Nanobody against a Flavobacterium DUF1795 domain-containing protein: what each mutation did at the interface

Target, DUF1795 domain-containing protein from Flavobacterium (possibly one domain of it): MKNLLTKKLFYFLALFVVSFTAVAQDDEDVVEMAPDVVIDMDFNKSIYPESEGNAYFSNQPKAALIGMIIPKKYSELIAEMKKETPEGIKNLKTGEFDNAGKKVFYYTGNVTVENNVEIFMEVLVKHSNENECIVITSMYEPSVKEKFGKEAKRAIISAKVNE
Starting binder, a nanobody (VHH) of 121 residues: QVQLQESGGGLVQAGGSLRLSCAASGTTFSNALMGWYRQAPGKEREFVAAILGDFFEFYADSVKGRFTISRDNAKNTVYLQMNSLKPEDTAVYYCAVNPRPYLGPLAADYWGQGTQVTVSS

Structure prediction before any mutation:
């Protein structure tokens, strides 16, 4: 009788602990996203038939261009990106250029997707204000670089946050 | 609040199949990488698969050709079809969301509670 009751109590407590840990993980990271913030970007949107918010997609050929506002200073975000070397990215290259007195950091590389199909990935980062950056992520099949390969740079150069 | 709930785990014989589901609630993740990670006892958590939108799928080398990730945006749900299962696939499988795709497919900020997958010899 006593051993059976103790086993039931132990099982109940194990379920309770699991529930608490899952709830605790959800709160801190939502604040970094601002889904209502629009990024005004000037690029060839006609080659991306689908869009939602700051993201633009083509299914055939597969391509995406995604704009994000990141609440970090430029130097801090670049340091984070370099420290957390993107896993799953091959042939990683980084660089920086100036545009109208502002620095743009970028990295490029290849990502392996379904059935060993390679996707070329480009990430560009620009200072937006003292504590925010604009980040453009562009991905496309390498064979369509001529069609899609100019759009990330066009987007980041023109990108601004309207209020 | 973002909430992720996995289901579909269980016990299966080697060579068998399972389908995991992850329902997301609290916000819309159409622009985020959603995916699966796993952790075996005494090992570090490792990337399994992720999907961006409806069409960019990413896989760890160890599961390529055996696992398929898919997504139903209307239900805000991500699936992992696991075929040709091996004992080394035994782990707790976690659903995860990466709202920062600029860090690549392996960066995830939101996690589910996990579902156990056990593959017997």
């Amino acid at each position: 009788m006593k051993n059976l009751l103790t086993k039931k109590l132990f099982y109940f407590l194990a379920l309770f602990v699991v529930s608490f840990t899952a709830v605790a993980q959800d709160d801190e990271d939502v604040v970094e996203m601002a889904p209502d913030v629009v990024i005004d970007m000037d690029f060839n949107k006609s080659i991306y038939p689908e869009s939602e918010g700051n993201a633009y997609f083509s299914n055939q050929p597969k391509a995406a261009l995604i704009g994000m506002i990141i609440p970090k200073k430029y130097s801090e975000l670049i340091a984070e990106m370099k420290k957390e070397t993107p896993e799953g990215i091959k042939n990683l290259k980084t660089g920086e250029f100036d545009n109208a007195g502002k620095k743009v950091f970028y990295y490029t590389g290849n990502v392996t997707v379904e059935n060993n199909v390679e996707i070329f990935m480009e990430v560009l980062v620009k200072h937006s204000n003292e504590n925010e950056c604009i980040v453009i992520t562009s991905m496309y099949e390498p064979s369509v670089k001529e069609k899609f390969g100019k759009e990330a740079k066009r987007a980041i150069i023109s990108a601004k946050v309207n209020e | 609040q973002v909430q992720l709930q996995e289901s579909g785990g269980g016990l299966v014989q080697a060579g068998g199949s399972l389908r995991l589901s992850c329902a997301a609630s609290g916000t819309t993740f159409s622009n985020a990488l959603m995916g699966w990670y796993r952790q075996a006892p005494g090992k570090e958590r490792e990337f399994v698969a992720a999907i961006l939108g409806d069409f960019f799928e990413f896989y760890a080398d160890s599961v390529k050709g055996r696992f398929t990730i898919s997504r139903d945006n209307a239900k805000n749900t991500v699936y992992l079809q696991m075929n040709s299962l091996k004992p080394e696939d035994t782990a707790v499988y976690y659903c995860a969301v990466n709202p920062r795709p600029y860090l690549g497919p392996l960066a995830a900020d939101y996690w589910g509670q996990g579902t156990q997958v056990t593959v017997s010899s």

The site is mostly target strands, with a helix alongside. Its nonpolar surface includes I66, M68, I70, V111, V113, I119, V135, T137 and M139, and helix residues L77 and M81 add to it. Around that are charged residues: acidic E52, E80, E114 and E118, and basic K62. In the starting model, the binder's CDR2 lay over K62, I66, M139 and the V111/V113 strand, while CDR3 reached M68, I70 and the helix, with R100 forming a salt bridge to target E80. Everything here is computed, not measured: the structures are models, and each effect is read from how a prediction model scored the interface. Mutations were tried one at a time on the best design so far, and only those that improved the prediction were kept.

1. The first design carried P101L, in the middle of CDR3. The old proline packed against target M68. The P101L variant was predicted to be affinity-enhancing, so it became the best design so far. In the new model the binder shifted a little, and L101 packed on target T137 instead, while neighboring Y102 lost its contact with M68. A likely reason is that leucine offers a larger, more flexible nonpolar side chain to a mostly nonpolar surface.

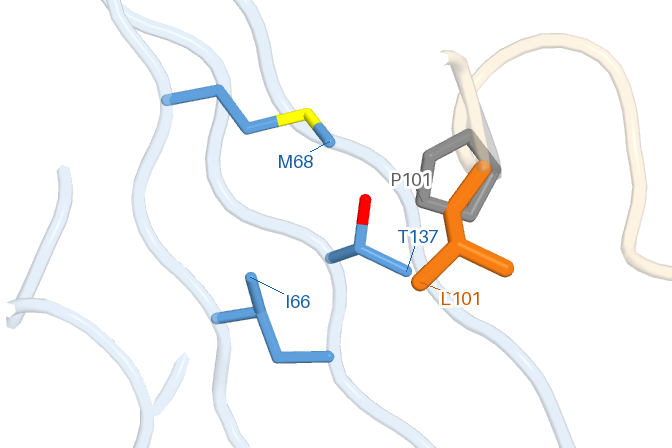
Close-up of P101L with target residues I66, M68 and T137; the old side chain is gray, the new one orange and the target's residues blue. Each close-up shows one of several predicted models, with close polar atoms joined by dashes; the text follows the consensus of the predictions, so the two can differ.

2. Next came G104S, further along CDR3. G104 had only light contact with target P86, E87 and Y107. The mutation was likely a setback by the model's estimate, and the best design so far was unchanged. S104 did pack on P86, but the binder shifted to a slightly different position. Glycine has no side chain, so even a small polar one may have been hard to fit here.

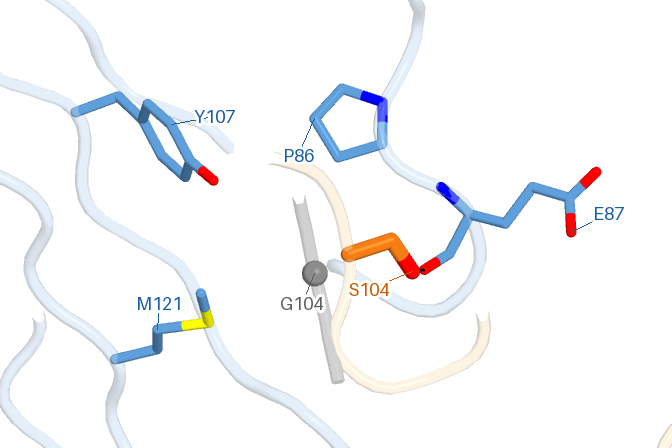
Close-up of G104S with target residues P86, E87, Y107 and M121.

3. G104N put a larger polar side chain at the same spot, where glycine again only grazed P86, E87 and Y107. With N104 present, predicted binding to the target appeared diminished, and the mutation was dropped. N104 packed on P86, and L101 picked up I66 and M68. Against that, Y102 lost V135 and L106 lost E87. As with serine, the added bulk probably disturbed the loop more than the new contact repaid.

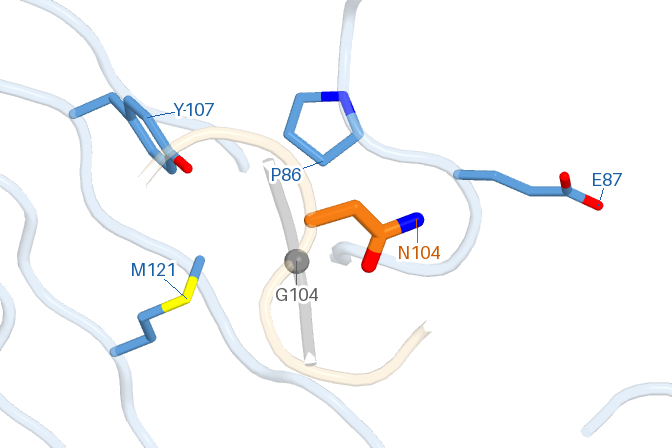
Close-up of G104N with target residues P86, E87, Y107 and M121.

4. Y102A cut back the tyrosine at the heart of CDR3. Y102 packed on target I70, L77, M81 and V135, and its backbone hydrogen-bonded to Y107. Predicted target affinity was much lower than for the best design so far, which stayed in place. The model could no longer place the binder with any confidence, so there are no new contacts to interpret. Alanine is far smaller and not aromatic, which probably left that nonpolar patch largely uncovered.

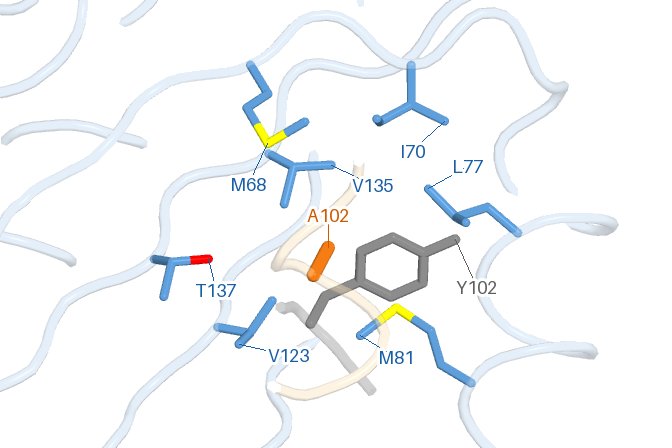
Close-up of Y102A with target residues M68, I70, L77, M81, V123, V135 and T137.

5. Y59H changed a residue near the end of CDR2. The tyrosine had only a glancing contact with target E114. The swap was expected to leave an equally good binder, and without a gain it was not kept. H59 was just as peripheral, now brushing V113. Elsewhere D61 gained a contact with N115 and Y110 lost one with V30. A side chain that touches so little probably has little to lose.

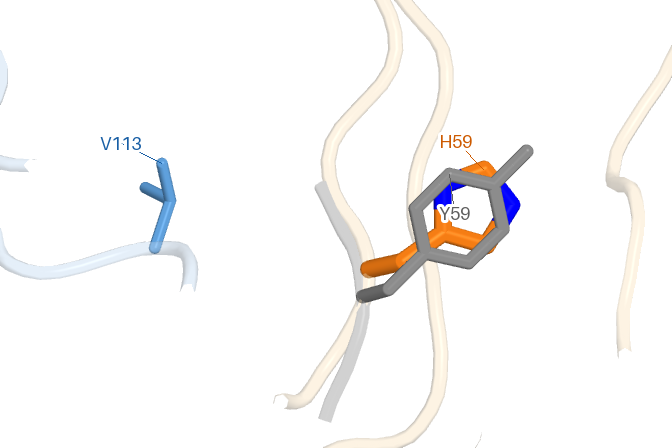
Close-up of Y59H with target residue V113.

6. L52Q replaced a CDR2 leucine that packed on target I66. The variant was predicted to be affinity-lowering, and L52 was retained. Q52 still packed on I66 and even added F57, so the number of neighbors does not explain the drop. The likelier cause is polarity: glutamine puts an amide against nonpolar side chains that leucine suits better.

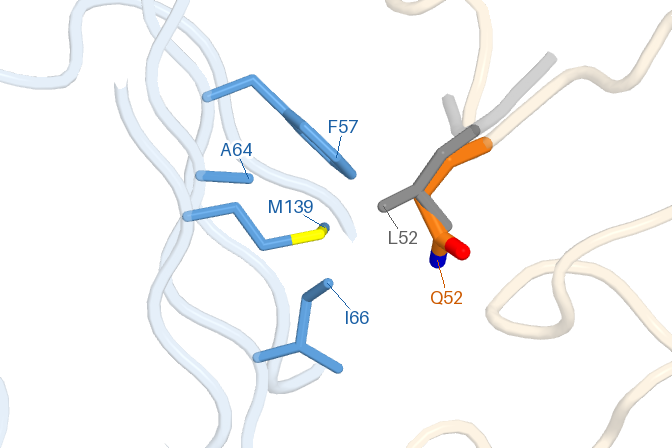
Close-up of L52Q with target residues F57, A64, I66 and M139.

7. E57D shortened an acidic CDR2 side chain while keeping its charge. In the best design so far, E57 had no steady contact with the target. The mutation was likely an improvement, going by the prediction, and it was carried forward alongside P101L. D57 formed a salt bridge with target K62, and its backbone hydrogen-bonded to the same residue, taking over from the backbone of F55. The opposite charges offer a plain reason: the shorter acid seems better placed to meet the lysine.

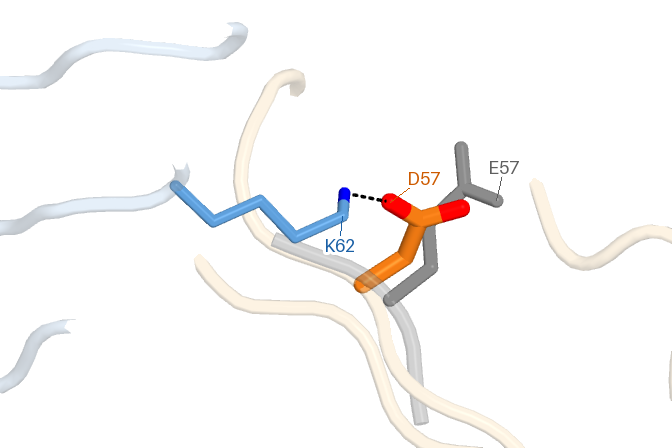
Close-up of E57D with target residue K62.

8. R100W swapped a charged CDR3 side chain for a large aromatic one. R100 held a salt bridge with target E80. In the presence of W100, predicted binding appeared strongly diminished, and the arginine stayed. The tryptophan packed on F16 and I70, but the salt bridge was gone, Y102 lost V135, and the backbone of D57 let go of K62. Nonpolar contact probably did not make up for leaving the acidic E80 without its positive partner.

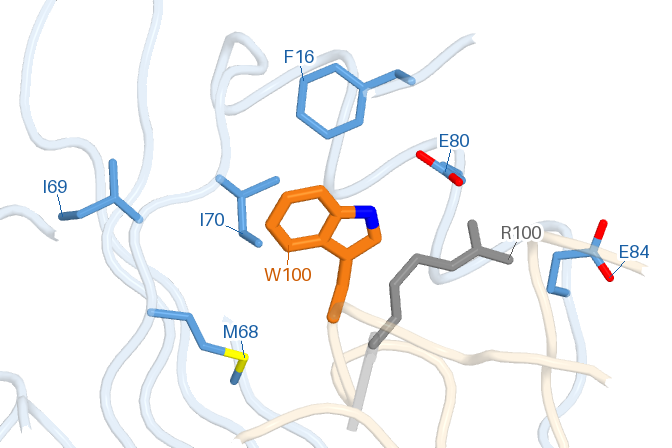
Close-up of R100W with target residues F16, M68, I69, I70, E80 and E84.

9. S30R placed a long basic side chain in CDR1, where S30 had only skimmed target E52. Predicted affinity was similar to that of the best design so far, so the mutation was not adopted. R30 did form a salt bridge with E52, and L101 gained a contact with M121. On paper that looks like progress, and the contacts do not show why it failed to help. A new salt bridge is not automatically worth anything.

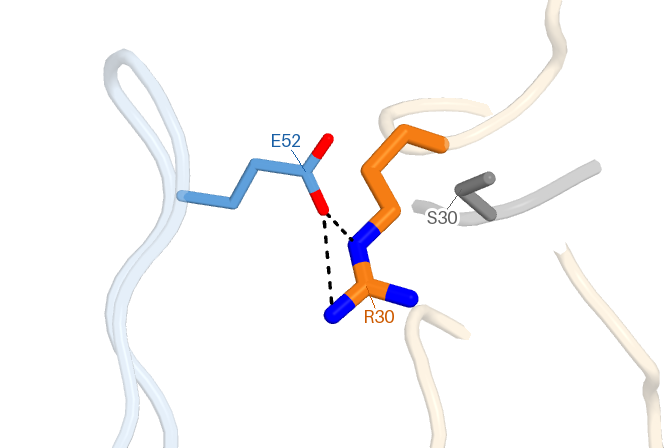
Close-up of S30R with target residue E52.

10. Y102L returned to the central CDR3 tyrosine, which was still packing on I70, L77, M81 and V135 with its backbone bonded to Y107. The change was predicted to leave a much weaker binder, and Y102 was kept. L102 packed only on M81. The backbone hydrogen bonds from D57 to K62 and from D61 to E114 also disappeared. Since leucine is nonpolar too, greasiness alone seems insufficient here, and the broad aromatic ring probably matters.

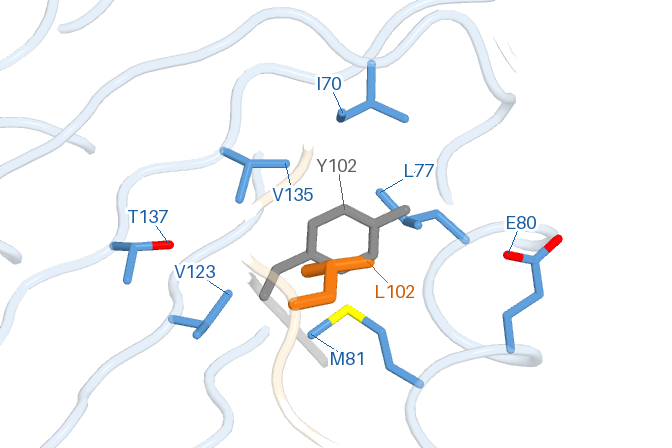
Close-up of Y102L with target residues I70, L77, E80, M81, V123, V135 and T137.

11. L106G removed a whole side chain late in CDR3. L106 was making only slight contact with target E87 and G88. Even so, the variant was predicted to be strongly affinity-lowering, and it went no further. No trustworthy placement of the binder came out of the model, so the new contacts cannot be read. The old contacts were too thin to account for such a large loss. Glycine's lack of a side chain may have cost the loop some of its shape.

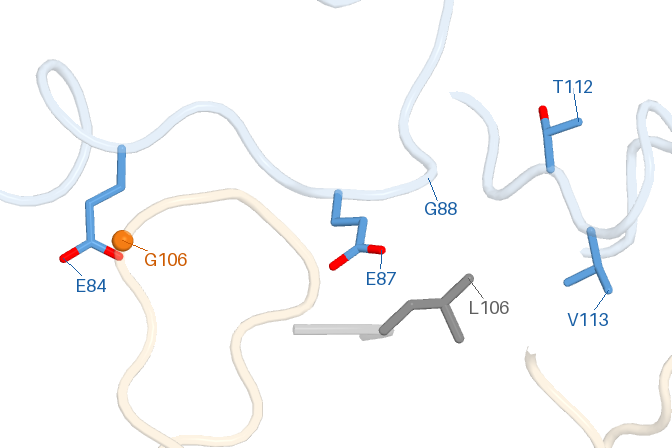
Close-up of L106G, with the variant laid onto the earlier design's pose and target residues E84, E87, G88, T112 and V113 drawn.

12. F58D put an acid in place of a CDR2 phenylalanine that packed on target V113. The mutation was likely a severe setback in the model's view, and F58 remained. The binder ended up in a different pose altogether, with D58 against F12, away from its former neighbors. A charged side chain is a poor replacement for an aromatic one beside valine, and target E114 next door would probably not welcome more negative charge.

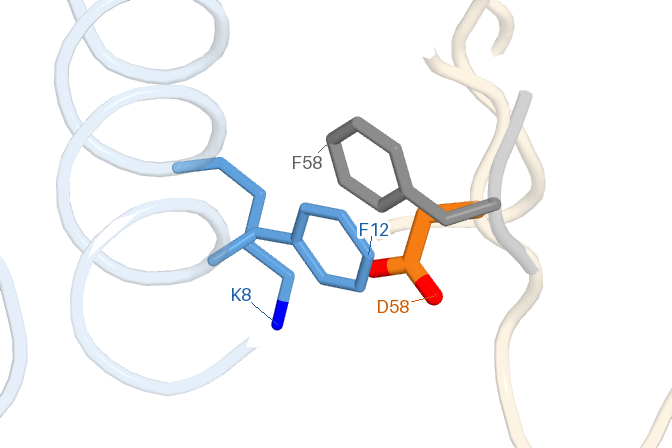
Close-up of F58D, with the old binder laid onto the new pose and target residues K8 and F12 drawn.

13. D57S tested the aspartate gained earlier in CDR2, which held K62 through a salt bridge and a backbone hydrogen bond. With S57 in place, predicted binding appeared diminished, and D57 was retained. The serine only brushed V113 and E114. The backbone of F55 took up the hydrogen bond to K62 again, but the salt bridge was lost, as was the one from D61's backbone to E114. Serine has no charge to offer the lysine, which is the simplest explanation.

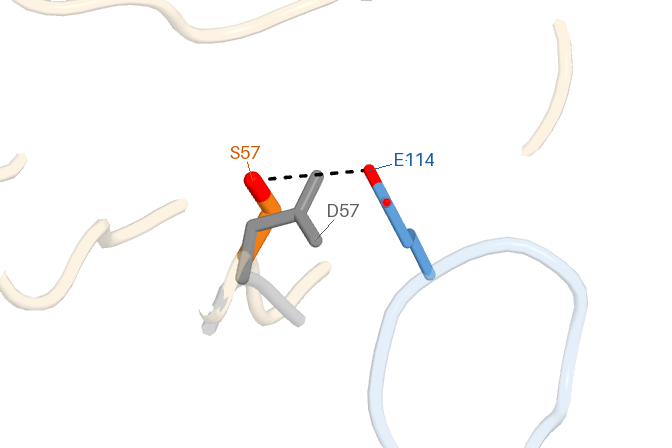
Close-up of D57S, with the old binder laid onto the new pose and target residue E114 drawn.

14. P105V altered a CDR3 proline that packed on target I89, V111 and M121. Predicted affinity was much lower than for the best design so far, so the proline stayed. V105 had just faint contact with E84, P86 and M121, and the backbone hydrogen bonds from D57 to K62 and D61 to E114 were missing. Valine is also nonpolar, so polarity is not the issue. More likely, proline's rigid ring helps hold this part of the loop in a useful shape.

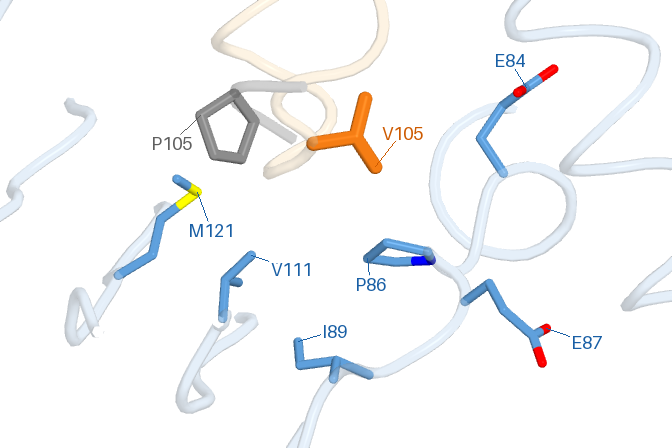
Close-up of P105V with target residues E84, P86, E87, I89, V111 and M121.

15. L101I revisited the first position changed in CDR3, where L101 now packed on target T137 and M139. The mutation was predicted to leave a stronger binder, and isoleucine replaced leucine in the best design so far. I101 packed on I66, M68 and T137. N31 also gained I66 and F58 gained I119, while P105 lost I89. The two side chains have the same atoms and similar greasiness, so the gain probably comes from isoleucine's different shape fitting this patch more closely.

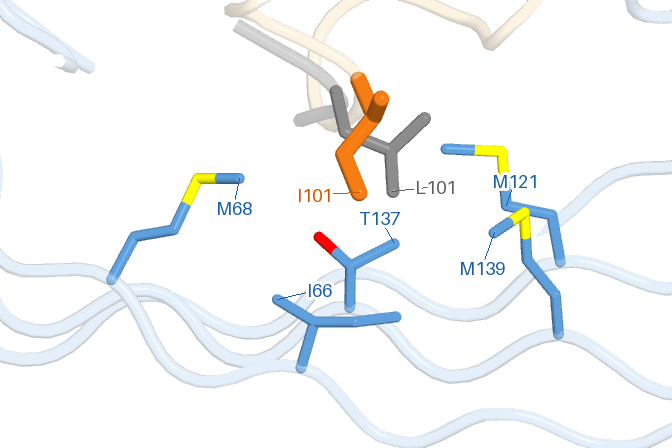
Close-up of L101I with target residues I66, M68, M121, T137 and M139.

16. D54S removed a negative charge from CDR2. D54 had no lasting contact with the target. The variant was predicted to be affinity-preserving, and D54 was left alone. S54 hydrogen-bonded to E52 through both its side chain and its backbone, and L103 gained contacts with E80, E84 and T85. Meanwhile L52 lost F57 and F55 lost N59. Those losses may have offset the gains, though the contacts do not settle it.

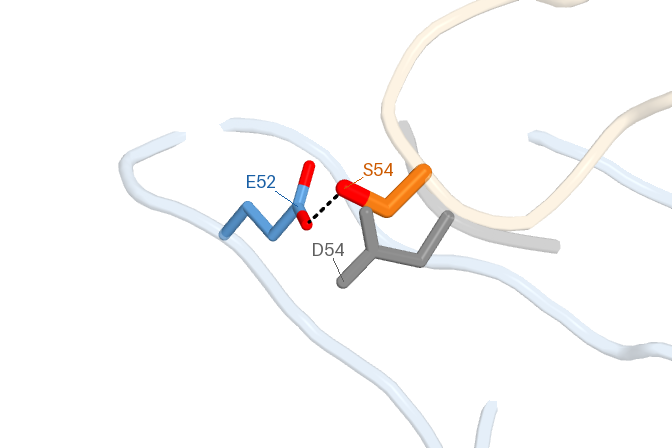
Close-up of D54S with target residue E52.

17. A107K added a long basic side chain near the end of CDR3, where A107 had only marginal contact with target E87. This was likely an improvement according to the prediction, and K107 joined the best design so far. Its own contact was still marginal, again with E87, and no salt bridge was modelled. L103 gained packing on E80, while F58 lost V113. A positive charge near E84 and E87 could help at a distance, but that is a tentative reading.

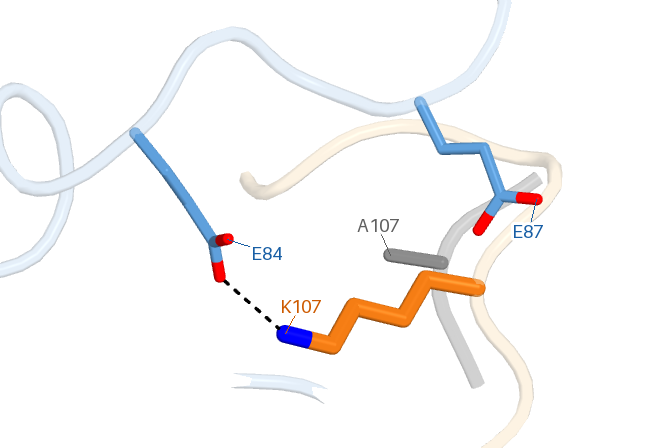
Close-up of A107K with target residues E84 and E87.

18. F58S went back to the CDR2 phenylalanine, which now packed on target I119. In the presence of S58, predicted binding appeared greatly diminished, and the phenylalanine was kept. S58 hydrogen-bonded to E114, and F47 moved from V113 onto E114. One polar contact evidently did not replace the lost aromatic surface. F58D failed in the predictions as well, which suggests that the missing ring matters whether or not the substitute is charged.

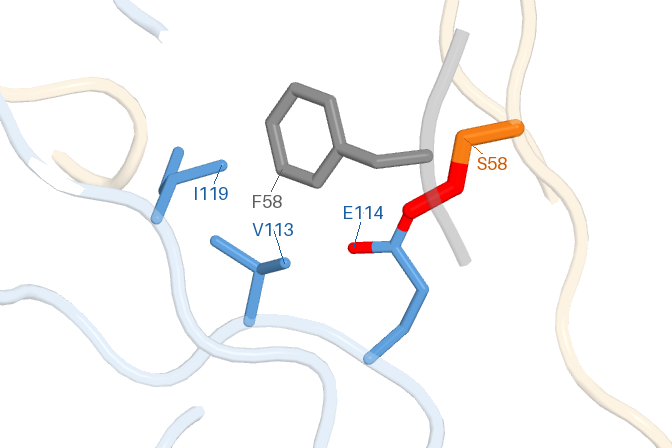
Close-up of F58S with target residues V113, E114 and I119.

The best design overall was therefore the one reached with A107K. It differs from the start by E57D, P101I (by way of leucine) and A107K, and it was predicted to be far better than the starting nanobody, with a confidently modelled interface: QVQLQESGGGLVQAGGSLRLSCAASGTTFSNALMGWYRQAPGKEREFVAAILGDFFDFYADSVKGRFTISRDNAKNTVYLQMNSLKPEDTAVYYCAVNPRIYLGPLKADYWGQGTQVTVSS

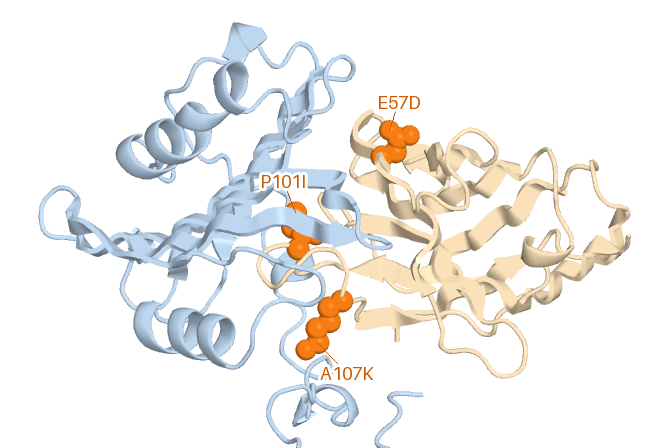
The whole final complex, with the target pale blue, the binder pale orange and the side chains that differ from the start shown as orange spheres.

So what does this target want from a binder? The predictions favor a large aromatic residue at 102, where tyrosine covers M68, I70, L77 and V135; neither alanine nor leucine could stand in. They also favor an aromatic at 58, near V113 and I119, and a nonpolar side chain at 52, against F57 and I66. At 101, a branched nonpolar residue suits I66, M68 and T137, with isoleucine ahead of leucine and leucine ahead of proline.

Charge matters at particular points. An acid at 57 should be short enough to pair with K62: aspartate did better than both glutamate and serine. Arginine at 100 pairs with E80, though tryptophan was the only alternative tried. Lysine at 107 looks helpful near E87, for reasons that are less clear.

For the shape of CDR3, the predictions favor keeping G104, P105 and L106. Polar side chains at 104, valine at 105 and glycine at 106 all lowered the computed result. The things to avoid are polar or charged groups on the nonpolar patch, and trading away the R100 or D57 salt bridge. Positions 30, 54 and 59 tolerated the one change each received, so they look like poor places to seek large gains, even when a new polar contact appears in the model.